The target was an ABM domain-containing protein from Sphingomonas. Its site combined a helical surface with neighbouring strands, and the binder was an antibody Fv. Structures and outcomes were all computed, so each shift in binding is a prediction rather than a measurement.

Target sequence: MTDTPTILIYAKYHIQPGDVEAFRDVALRMAHAARLRDGCVFLDVTEEVGAAGTFRLIEAWRDQAALSAHLSTPDFQSVFEEAGKLGIIDRQADAYSISGRATLDMPS

Starting design: VH: EVQLVQSGAEVKKPGSSVKVSCKASGYTFTRYAMHWVRQAPGQGLEWIGEIDPDDGVTNYNQKFKDRATLTVDKSTSTAYMELSSLRSEDTAVYYCARMKTPWSMPNDEDIWGQGTLVTVSS VL: DIQMTQSPSSVSASVGDRVTITCKASQGVGNALAWYQQKPGKSPKLLIYAAKILASGVPSRFSDSGSGTDFTLTISSLQPEDFATYFCQQDLLFSRTFGGGTKVEIK

Folding the sequences together gives this model.
């Protein structure tokens, strides 16, 4: 694990009601595959409170090359292909170049 | 059918500007980056830049960033590339493209416009 | 900027030949590499993206090997429709760079 990411990925998926359970499974497997990769700082899979079928993948990667290598692996490609067969109503995905990071401390 | 249809050939004088249009149809224009690439006669491909049609955010090849301007008109699903301070070496075919990438969903297609010849001569 | 060095600049070959084309990046690109085919007067056509994935409808005689900085496109048995110019492209986020191209000609 690296401590300093330079790339943030924010992907949002809106899934057909009948495919929500299948997508949840696929999203968790995509996250598992990513977390094993060199250069994955974190990957969070979330569901929106009060909006069933809305998922977000929030990923931090050390660099673009690490992310690109992960996307090309057979295990990720297999899971990604499976996701593509599900009823995805809408997908939005963005990459951000991180210029800085500060820790927002909280009282204990 | 997904298509990118570009404006017609242009003849320009050195020092002027050109603006090439690219009309998208058959897909949701704002969901995919639009890329611009040029090819001088007998030469290779050269990436000019990309634009996100939803918010207008651009990334340029450093070679062109001072002369190229990428814009979109969301209401007509049309992308534009303007190149200023033209010189003879800017003579090329200019393409718009929606490129398939490692981040593309499996069903997303790689789509190129037909190309626009821009000739710069005195 | 990441430079892509492609070789050879041209190759003469016969139908049925195995053709290899190399592409070297000036720094690591992971698997952010694509291969394009272009015939005269036509727009480029994507063959391979993410270094190893064939685009839809592309024959299995096309393949890539390598990662990071060194990539090789192989056409295992050249067909008449494969005479064209081939370009590699790095496609990391925020920029794209093409190789100089390799023209595959009839011997």
């Amino acid at each position: 694990m690296t401590d300093t990411p330079t790339i943030l990925i924010y992907a949002k998926y809106h899934i057909q009601p009948g495919d929500v359970e299948a997508f949840r499974d696929v999203a968790l497997r995509m996250a598992h595959a990513a977390r094993l990769r060199d250069g994955c700082v974190f990957l969070d899979v979330t569901e929106e409170v009060g909006a069933a079928g809305t998922f977000r993948l929030i990923e931090a990667w050390r660099d673009q090359a690490a992310l690109s290598a992960h996307l090309s692996t057979p295990d990720f490609q297999s899971v990604f292909e499976e996701a593509g067969k599900l009823g995805i109503i809408d997908r939005q995905a963005d990459a951000y170049s991180i210029s800085g990071r500060a820790t927002l401390d909280m009282p204990s | 059918e997904v298509q990118l249809v570009q404006s017609g050939a242009e003849v320009k004088k050195p020092g002027s500007s050109v603006k090439v249009s690219c009309k998208a149809s058959g897909y949701t224009f704002t969901r995919y980056a639009m890329h611009w690439v040029r090819q001088a006669p007998g030469q290779g491909l050269e990436w000019i830049g990309e634009i996100d049609p939803d918010d207008g955010v651009t990334n340029y090849n450093q070679k062109f960033k001072d002369r190229a301007t990428l814009t979109v008109d969301k209401s007509t699903s049309t992308a534009y590339m303007e190149l200023s301070s033209l010189r003879s070496e800017d003579t090329a075919v200019y393409y718009c493209a929606r490129m398939k990438t490692p981040w593309s969903m499996p069903n997303d297609e790689d789509i190129w416009g037909q190309g626009t010849l821009v000739t710069v001569s005195s | 900027d990441i430079q892509m060095t492609q070789s050879p600049s041209s190759v003469s070959a016969s139908v049925g030949d195995r053709v290899t084309i190399t592409c070297k990046a000036s720094q690591g690109v992971g698997n952010a590499l694509a291969w394009y085919q272009q015939k005269p007067g036509k727009s480029p056509k994507l063959l391979i993206y993410a270094a190893k994935i064939l685009a839809s409808g592309v024959p299995s005689r096309f393949s890539d090997s390598g990662s990071g900085t060194d990539f090789t496109l192989t056409i295992s048995s050249l067909q008449p429709e494969d005479f064209a110019t081939y370009f590699c492209q790095q496609d990391l986020l925020f920029s794209r760079t093409f190789g100089g191209g390799t023209k595959v000609e009839i011997k």

Numbering runs sequentially along each chain. The starting design served as the first lead.

## Mutant 1: light-chain A32S

Light-chain A32, in CDR-L1, hydrogen-bonded to target S68 through its backbone. With serine there, the design ranked about level with the current lead, which was retained. The hydroxyl added a hydrogen bond to S68, perhaps only replacing one to water.

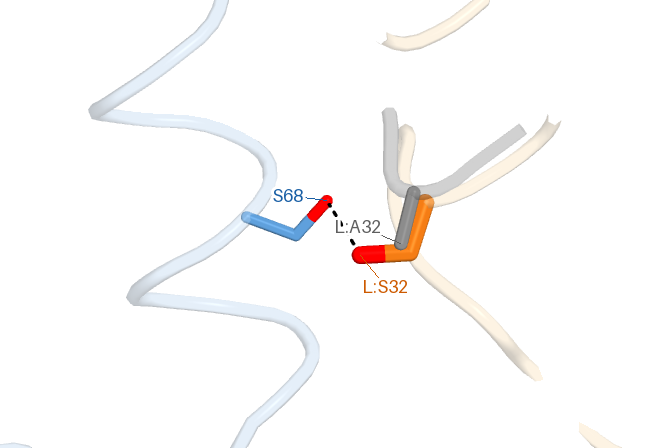
Light-chain A32S beside target S68, with the old side chain gray, the new one orange and the target blue. Throughout, dashed lines are the polar contacts of just the one model drawn; the text goes by what most predictions agree on, which may be fewer bonds.

## Mutant 2: light-chain A50Q

Light-chain A50, in CDR-L2, only grazed target S72. Predicted binding was essentially unchanged, and the change was not kept. Glutamine brushed target L71 and S72, probably too lightly to matter.

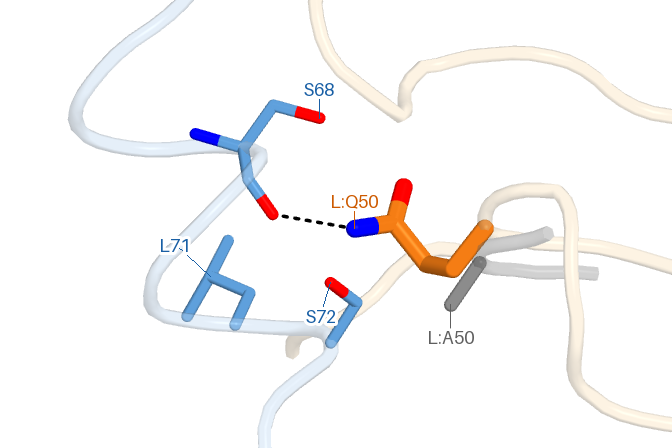
Light-chain A50Q with target S68, L71 and S72.

## Mutant 3: light-chain N31I

Light-chain N31, in CDR-L1, lay against target A69 and S72, its backbone hydrogen-bonded to S68. The mutant came out far ahead in the prediction and became the current lead. The pose shifted, and isoleucine settled against target F76, Q77 and F80, where covering aromatic surface with a nonpolar side chain likely explained the gain. Heavy-chain S104 also gained a backbone hydrogen bond to target R91, while heavy-chain M105 left F80.

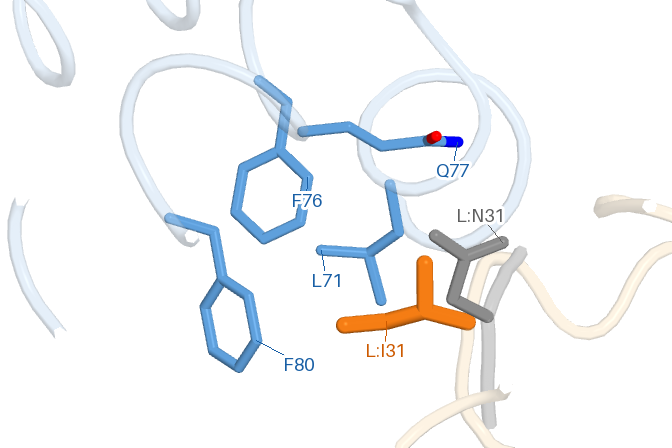
Light-chain N31I with target F76, Q77 and F80, the old binder overlaid on the new pose.

## Mutant 4: heavy-chain W103Q

Heavy-chain W103, in CDR-H3, contacted target A93 and made a backbone hydrogen bond to R91. Glutamine ranked worse than the current lead. It kept that bond and met target L71, but the pose moved and heavy-chain S104 lost its own bond to R91. The bulky indole may have held the loop in place.

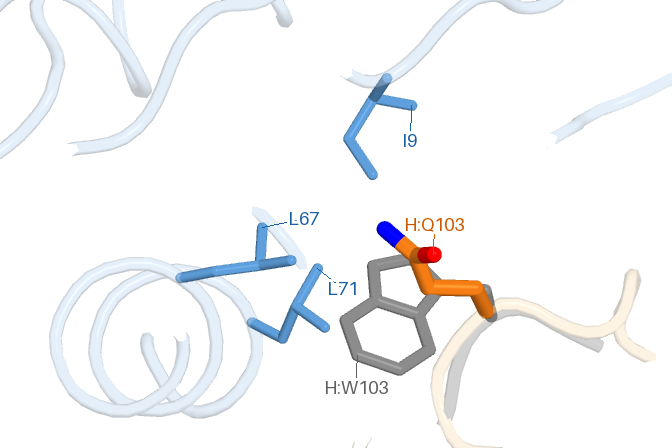
Heavy-chain W103Q with target I9, L67 and L71, the old binder overlaid on the new pose.

## Mutant 5: heavy-chain S104R + light-chain L93G

The backbone of heavy-chain S104 bonded to target R91, while light-chain L93, in CDR-L3, nestled against target I7, Q64 and L67. The predicted effect was strongly negative. Arginine reached target Q92 and formed a salt bridge with D94, but glycine scarcely met Q64. Lost nonpolar packing may have outweighed the charge pair, though neither change was tested alone.

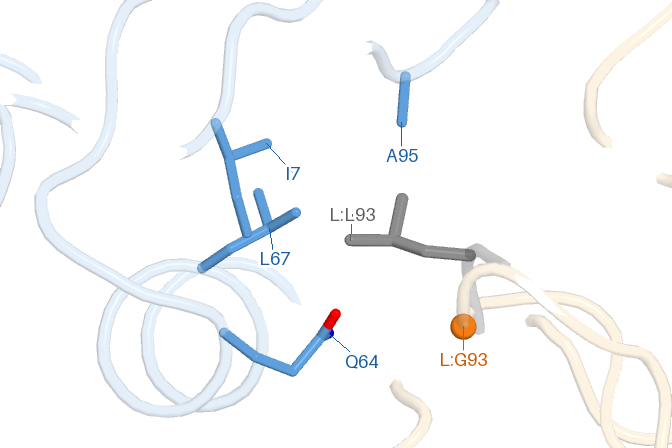
Light-chain L93G with target I7, Q64, L67 and A95.

## Mutant 6: light-chain V29L + G30Y

In CDR-L1, light-chain V29 skimmed target S68, and G30 skimmed target S68, L71 and S72. This pair was far inferior by the score. Leucine made no lasting contact, while tyrosine occupied target F76, Q77 and F80, and light-chain I31 lost the first two. The ring may have competed for a patch already well covered.

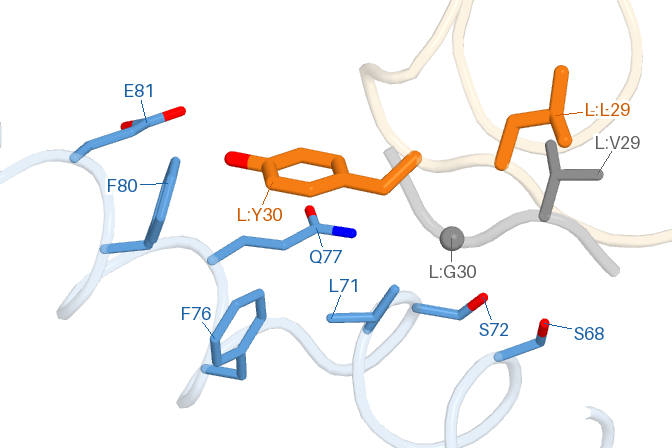
Light-chain V29L + G30Y with target S68, F76, Q77 and F80.

## Mutant 7: light-chain G30W + F94Q

Light-chain G30 lightly touched the helical surface, and F94, in CDR-L3, rested on target A95, Y96 and S97. Predicted binding was much weaker. Tryptophan covered target L71, F76, Q77 and F80, again partly displacing light-chain I31, while glutamine hardly reached the strand. Either disruption could have been responsible.

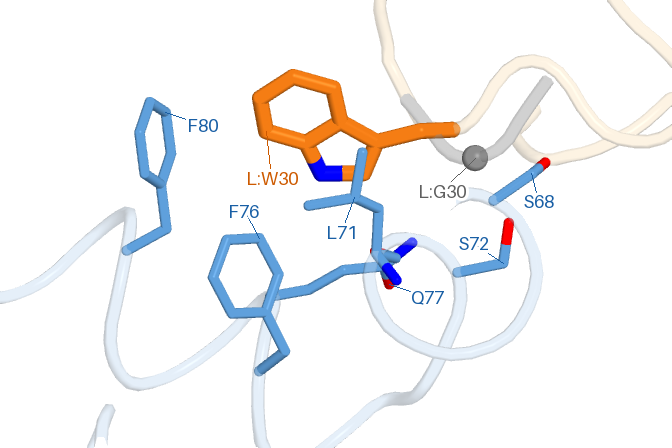
Light-chain G30W with target L71, F76, Q77 and F80.

## Mutant 8: light-chain L93T

This change shortened light-chain L93, which sat against target I7, Q64 and L67. The mutant fell far behind the current lead in the prediction. Threonine hydrogen-bonded to target Q64 and touched A95 but gave up I7 and L67, suggesting that a polar contact could not replace leucine's hydrophobic reach.

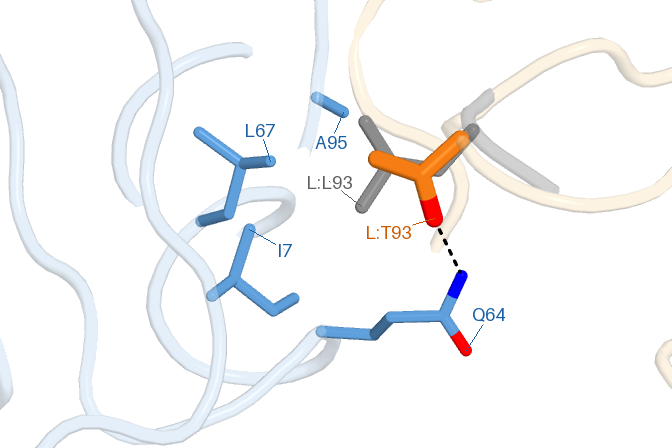
Light-chain L93T with target I7, Q64, L67 and A95.

## Mutant 9: light-chain G30S + L93W

Light-chain G30 had only glancing contacts, whereas L93 fitted against target I7, Q64 and L67. The combination ranked far worse. Serine met target A65, and tryptophan added I9 and A95 to leucine's partners, but the pose shifted and heavy-chain S104 lost its bond to target R91. Extra bulk at either position may have unseated the binder.

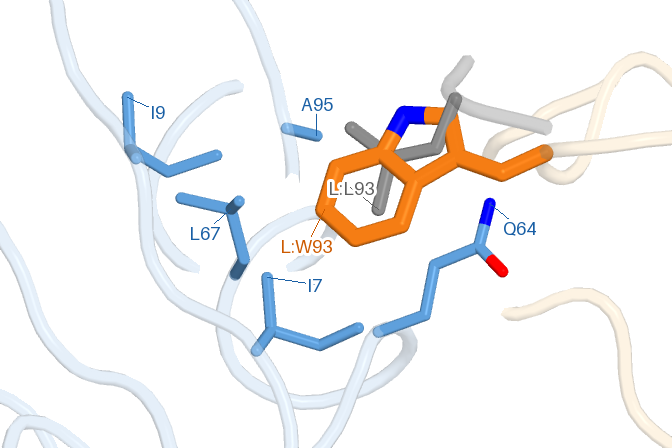
Light-chain L93W with target I7, I9, Q64, L67 and A95.

## Mutant 10: light-chain I53V + L92D

Light-chain I53, in CDR-L2, just reached target F80, and light-chain L92, in CDR-L3, leaned on target Q64. By the score, the mutant was far inferior. Valine had no stable contact, and aspartate hydrogen-bonded to Q64 in an altered pose that rearranged the CDR-H3 contacts. The cost of stripping water from a carboxylate may have contributed.

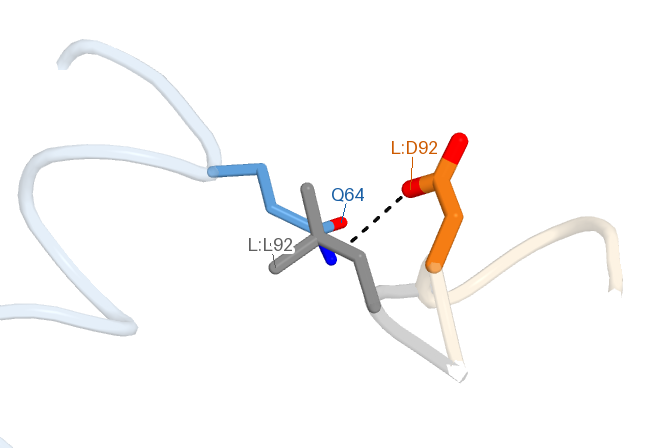
Light-chain L92D with target Q64, the old binder overlaid on the new pose.

## Mutant 11: light-chain L92N

Here light-chain L92, the partner of target Q64, was replaced alone. The change had a large negative predicted effect. Asparagine kept only a faint contact with Q64, and the pose moved, separating heavy-chain W103 from target A93. Leucine's nonpolar shape probably helped to orient the whole Fv.

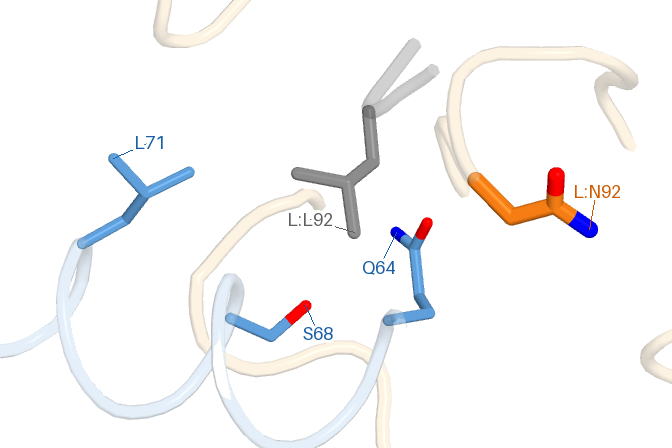
Light-chain L92N with target Q64, S68 and L71.

## Mutant 12: light-chain I31Y + L92M

Light-chain I31 covered target F76, Q77 and F80, and light-chain L92 adjoined target Q64. The pair came out behind in the prediction. Methionine retained Q64, but the pose shifted and tyrosine lay on target S68, A69 and S72, much as the original asparagine had. Leaving the aromatic patch was a plausible cause, although methionine may have shared in it.

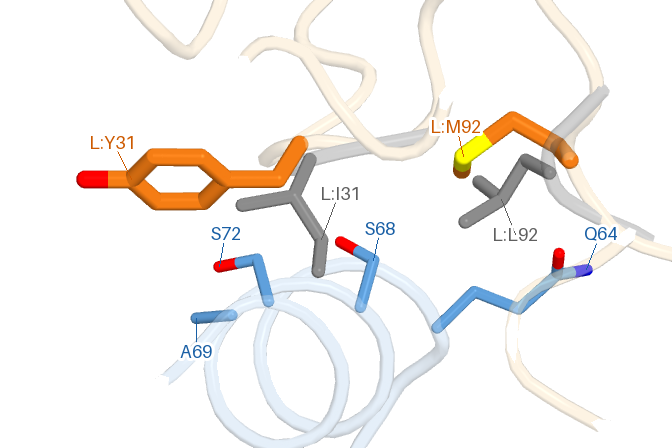
Light-chain I31Y + L92M with target Q64, S68, A69 and S72, the old binder overlaid on the new pose.

## Mutant 13: light-chain G28R

Light-chain G28, in CDR-L1, made a backbone hydrogen bond to target S68. The predicted effect was roughly neutral, and the current lead stood. Arginine preserved the bond and added contact with target A69. The position probably tolerated it because the existing interaction needed no particular side chain.

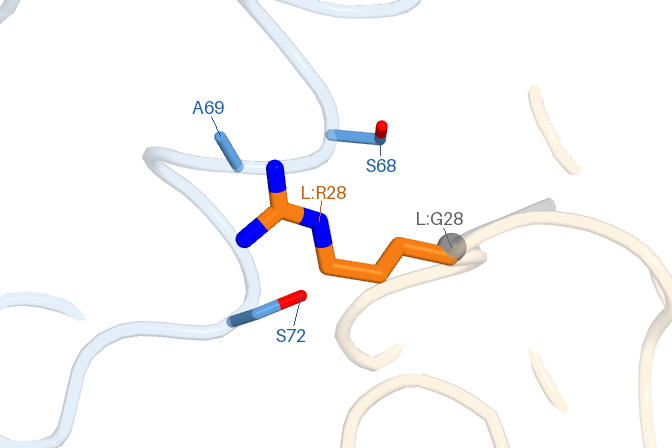
Light-chain G28R with target S68, A69 and S72.

## Mutant 14: heavy-chain R31K + M105Y

Heavy-chain R31, in CDR-H1, formed a salt bridge with target D90 and touched Q92, while heavy-chain M105, in CDR-H3, contacted target I88, D90 and R91. Predicted binding was far weaker. Lysine kept the salt bridge but lost Q92, and tyrosine hydrogen-bonded to D90 but lost I88. These modest differences did not readily explain so large a drop.

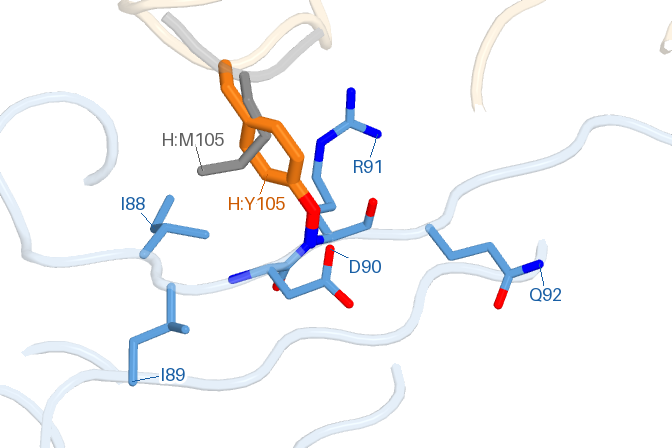
Heavy-chain M105Y with target I88, D90, R91 and Q92.

## Mutant 15: heavy-chain P102L + M105N

In CDR-H3, heavy-chain P102 brushed target F80 and R91, and M105 lay along target I88, D90 and R91. The mutant ranked better and became the current lead. Leucine pressed against target F80, as did light-chain I53, and its backbone bonded to target R91. Asparagine hydrogen-bonded to target D90 and the R91 backbone. Each side chain seemed to suit its surroundings, one nonpolar and one polar, but their contributions were not separated.

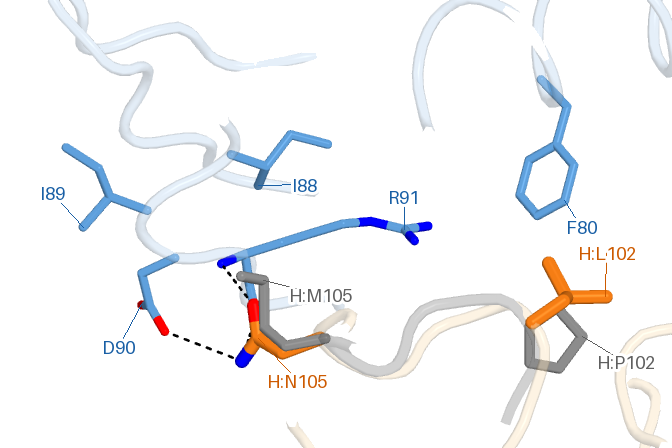
Heavy-chain P102L + M105N with target F80, I88, D90 and R91.

## The best design and the target's preferences

The best design carried light-chain N31I and heavy-chain P102L + M105N. Its predicted binding was far stronger than that of the start, and its interface was modelled with confidence.

Final design: VH: EVQLVQSGAEVKKPGSSVKVSCKASGYTFTRYAMHWVRQAPGQGLEWIGEIDPDDGVTNYNQKFKDRATLTVDKSTSTAYMELSSLRSEDTAVYYCARMKTLWSNPNDEDIWGQGTLVTVSS VL: DIQMTQSPSSVSASVGDRVTITCKASQGVGIALAWYQQKPGKSPKLLIYAAKILASGVPSRFSDSGSGTDFTLTISSLQPEDFATYFCQQDLLFSRTFGGGTKVEIK

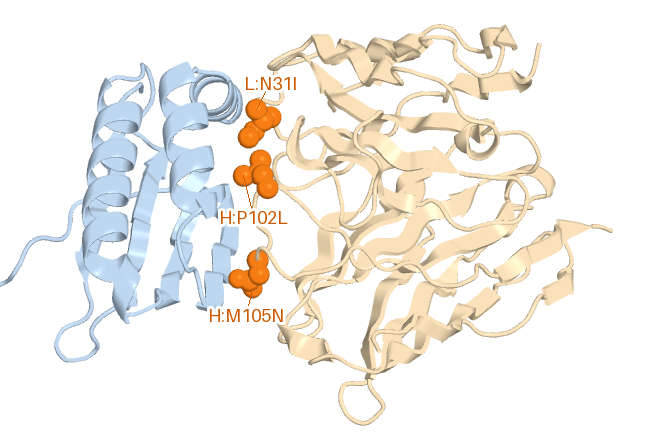
The final complex, with the target pale blue, the binder pale orange and side chains that differ from the start as orange spheres.

On the helical surface, the predictions favored a branched, nonpolar isoleucine at light-chain 31, against target F76, Q77 and F80. They also favored leucines at light-chain 92 and 93, around target Q64, I7 and L67, and tryptophan over glutamine at heavy-chain 103. Support for other positions came only from paired changes: heavy-chain L102 on target F80, heavy-chain N105 and R31 as polar partners for target D90, and aromatic light-chain F94 along target A95 to S97.

The predictions disfavored small polar replacements for the two light-chain leucines, and every pair that enlarged light-chain G30. Added hydrogen bonds, salt bridges or aromatic bulk generally did not pay when they came at the expense of the lead's pose or its light-chain nonpolar packing.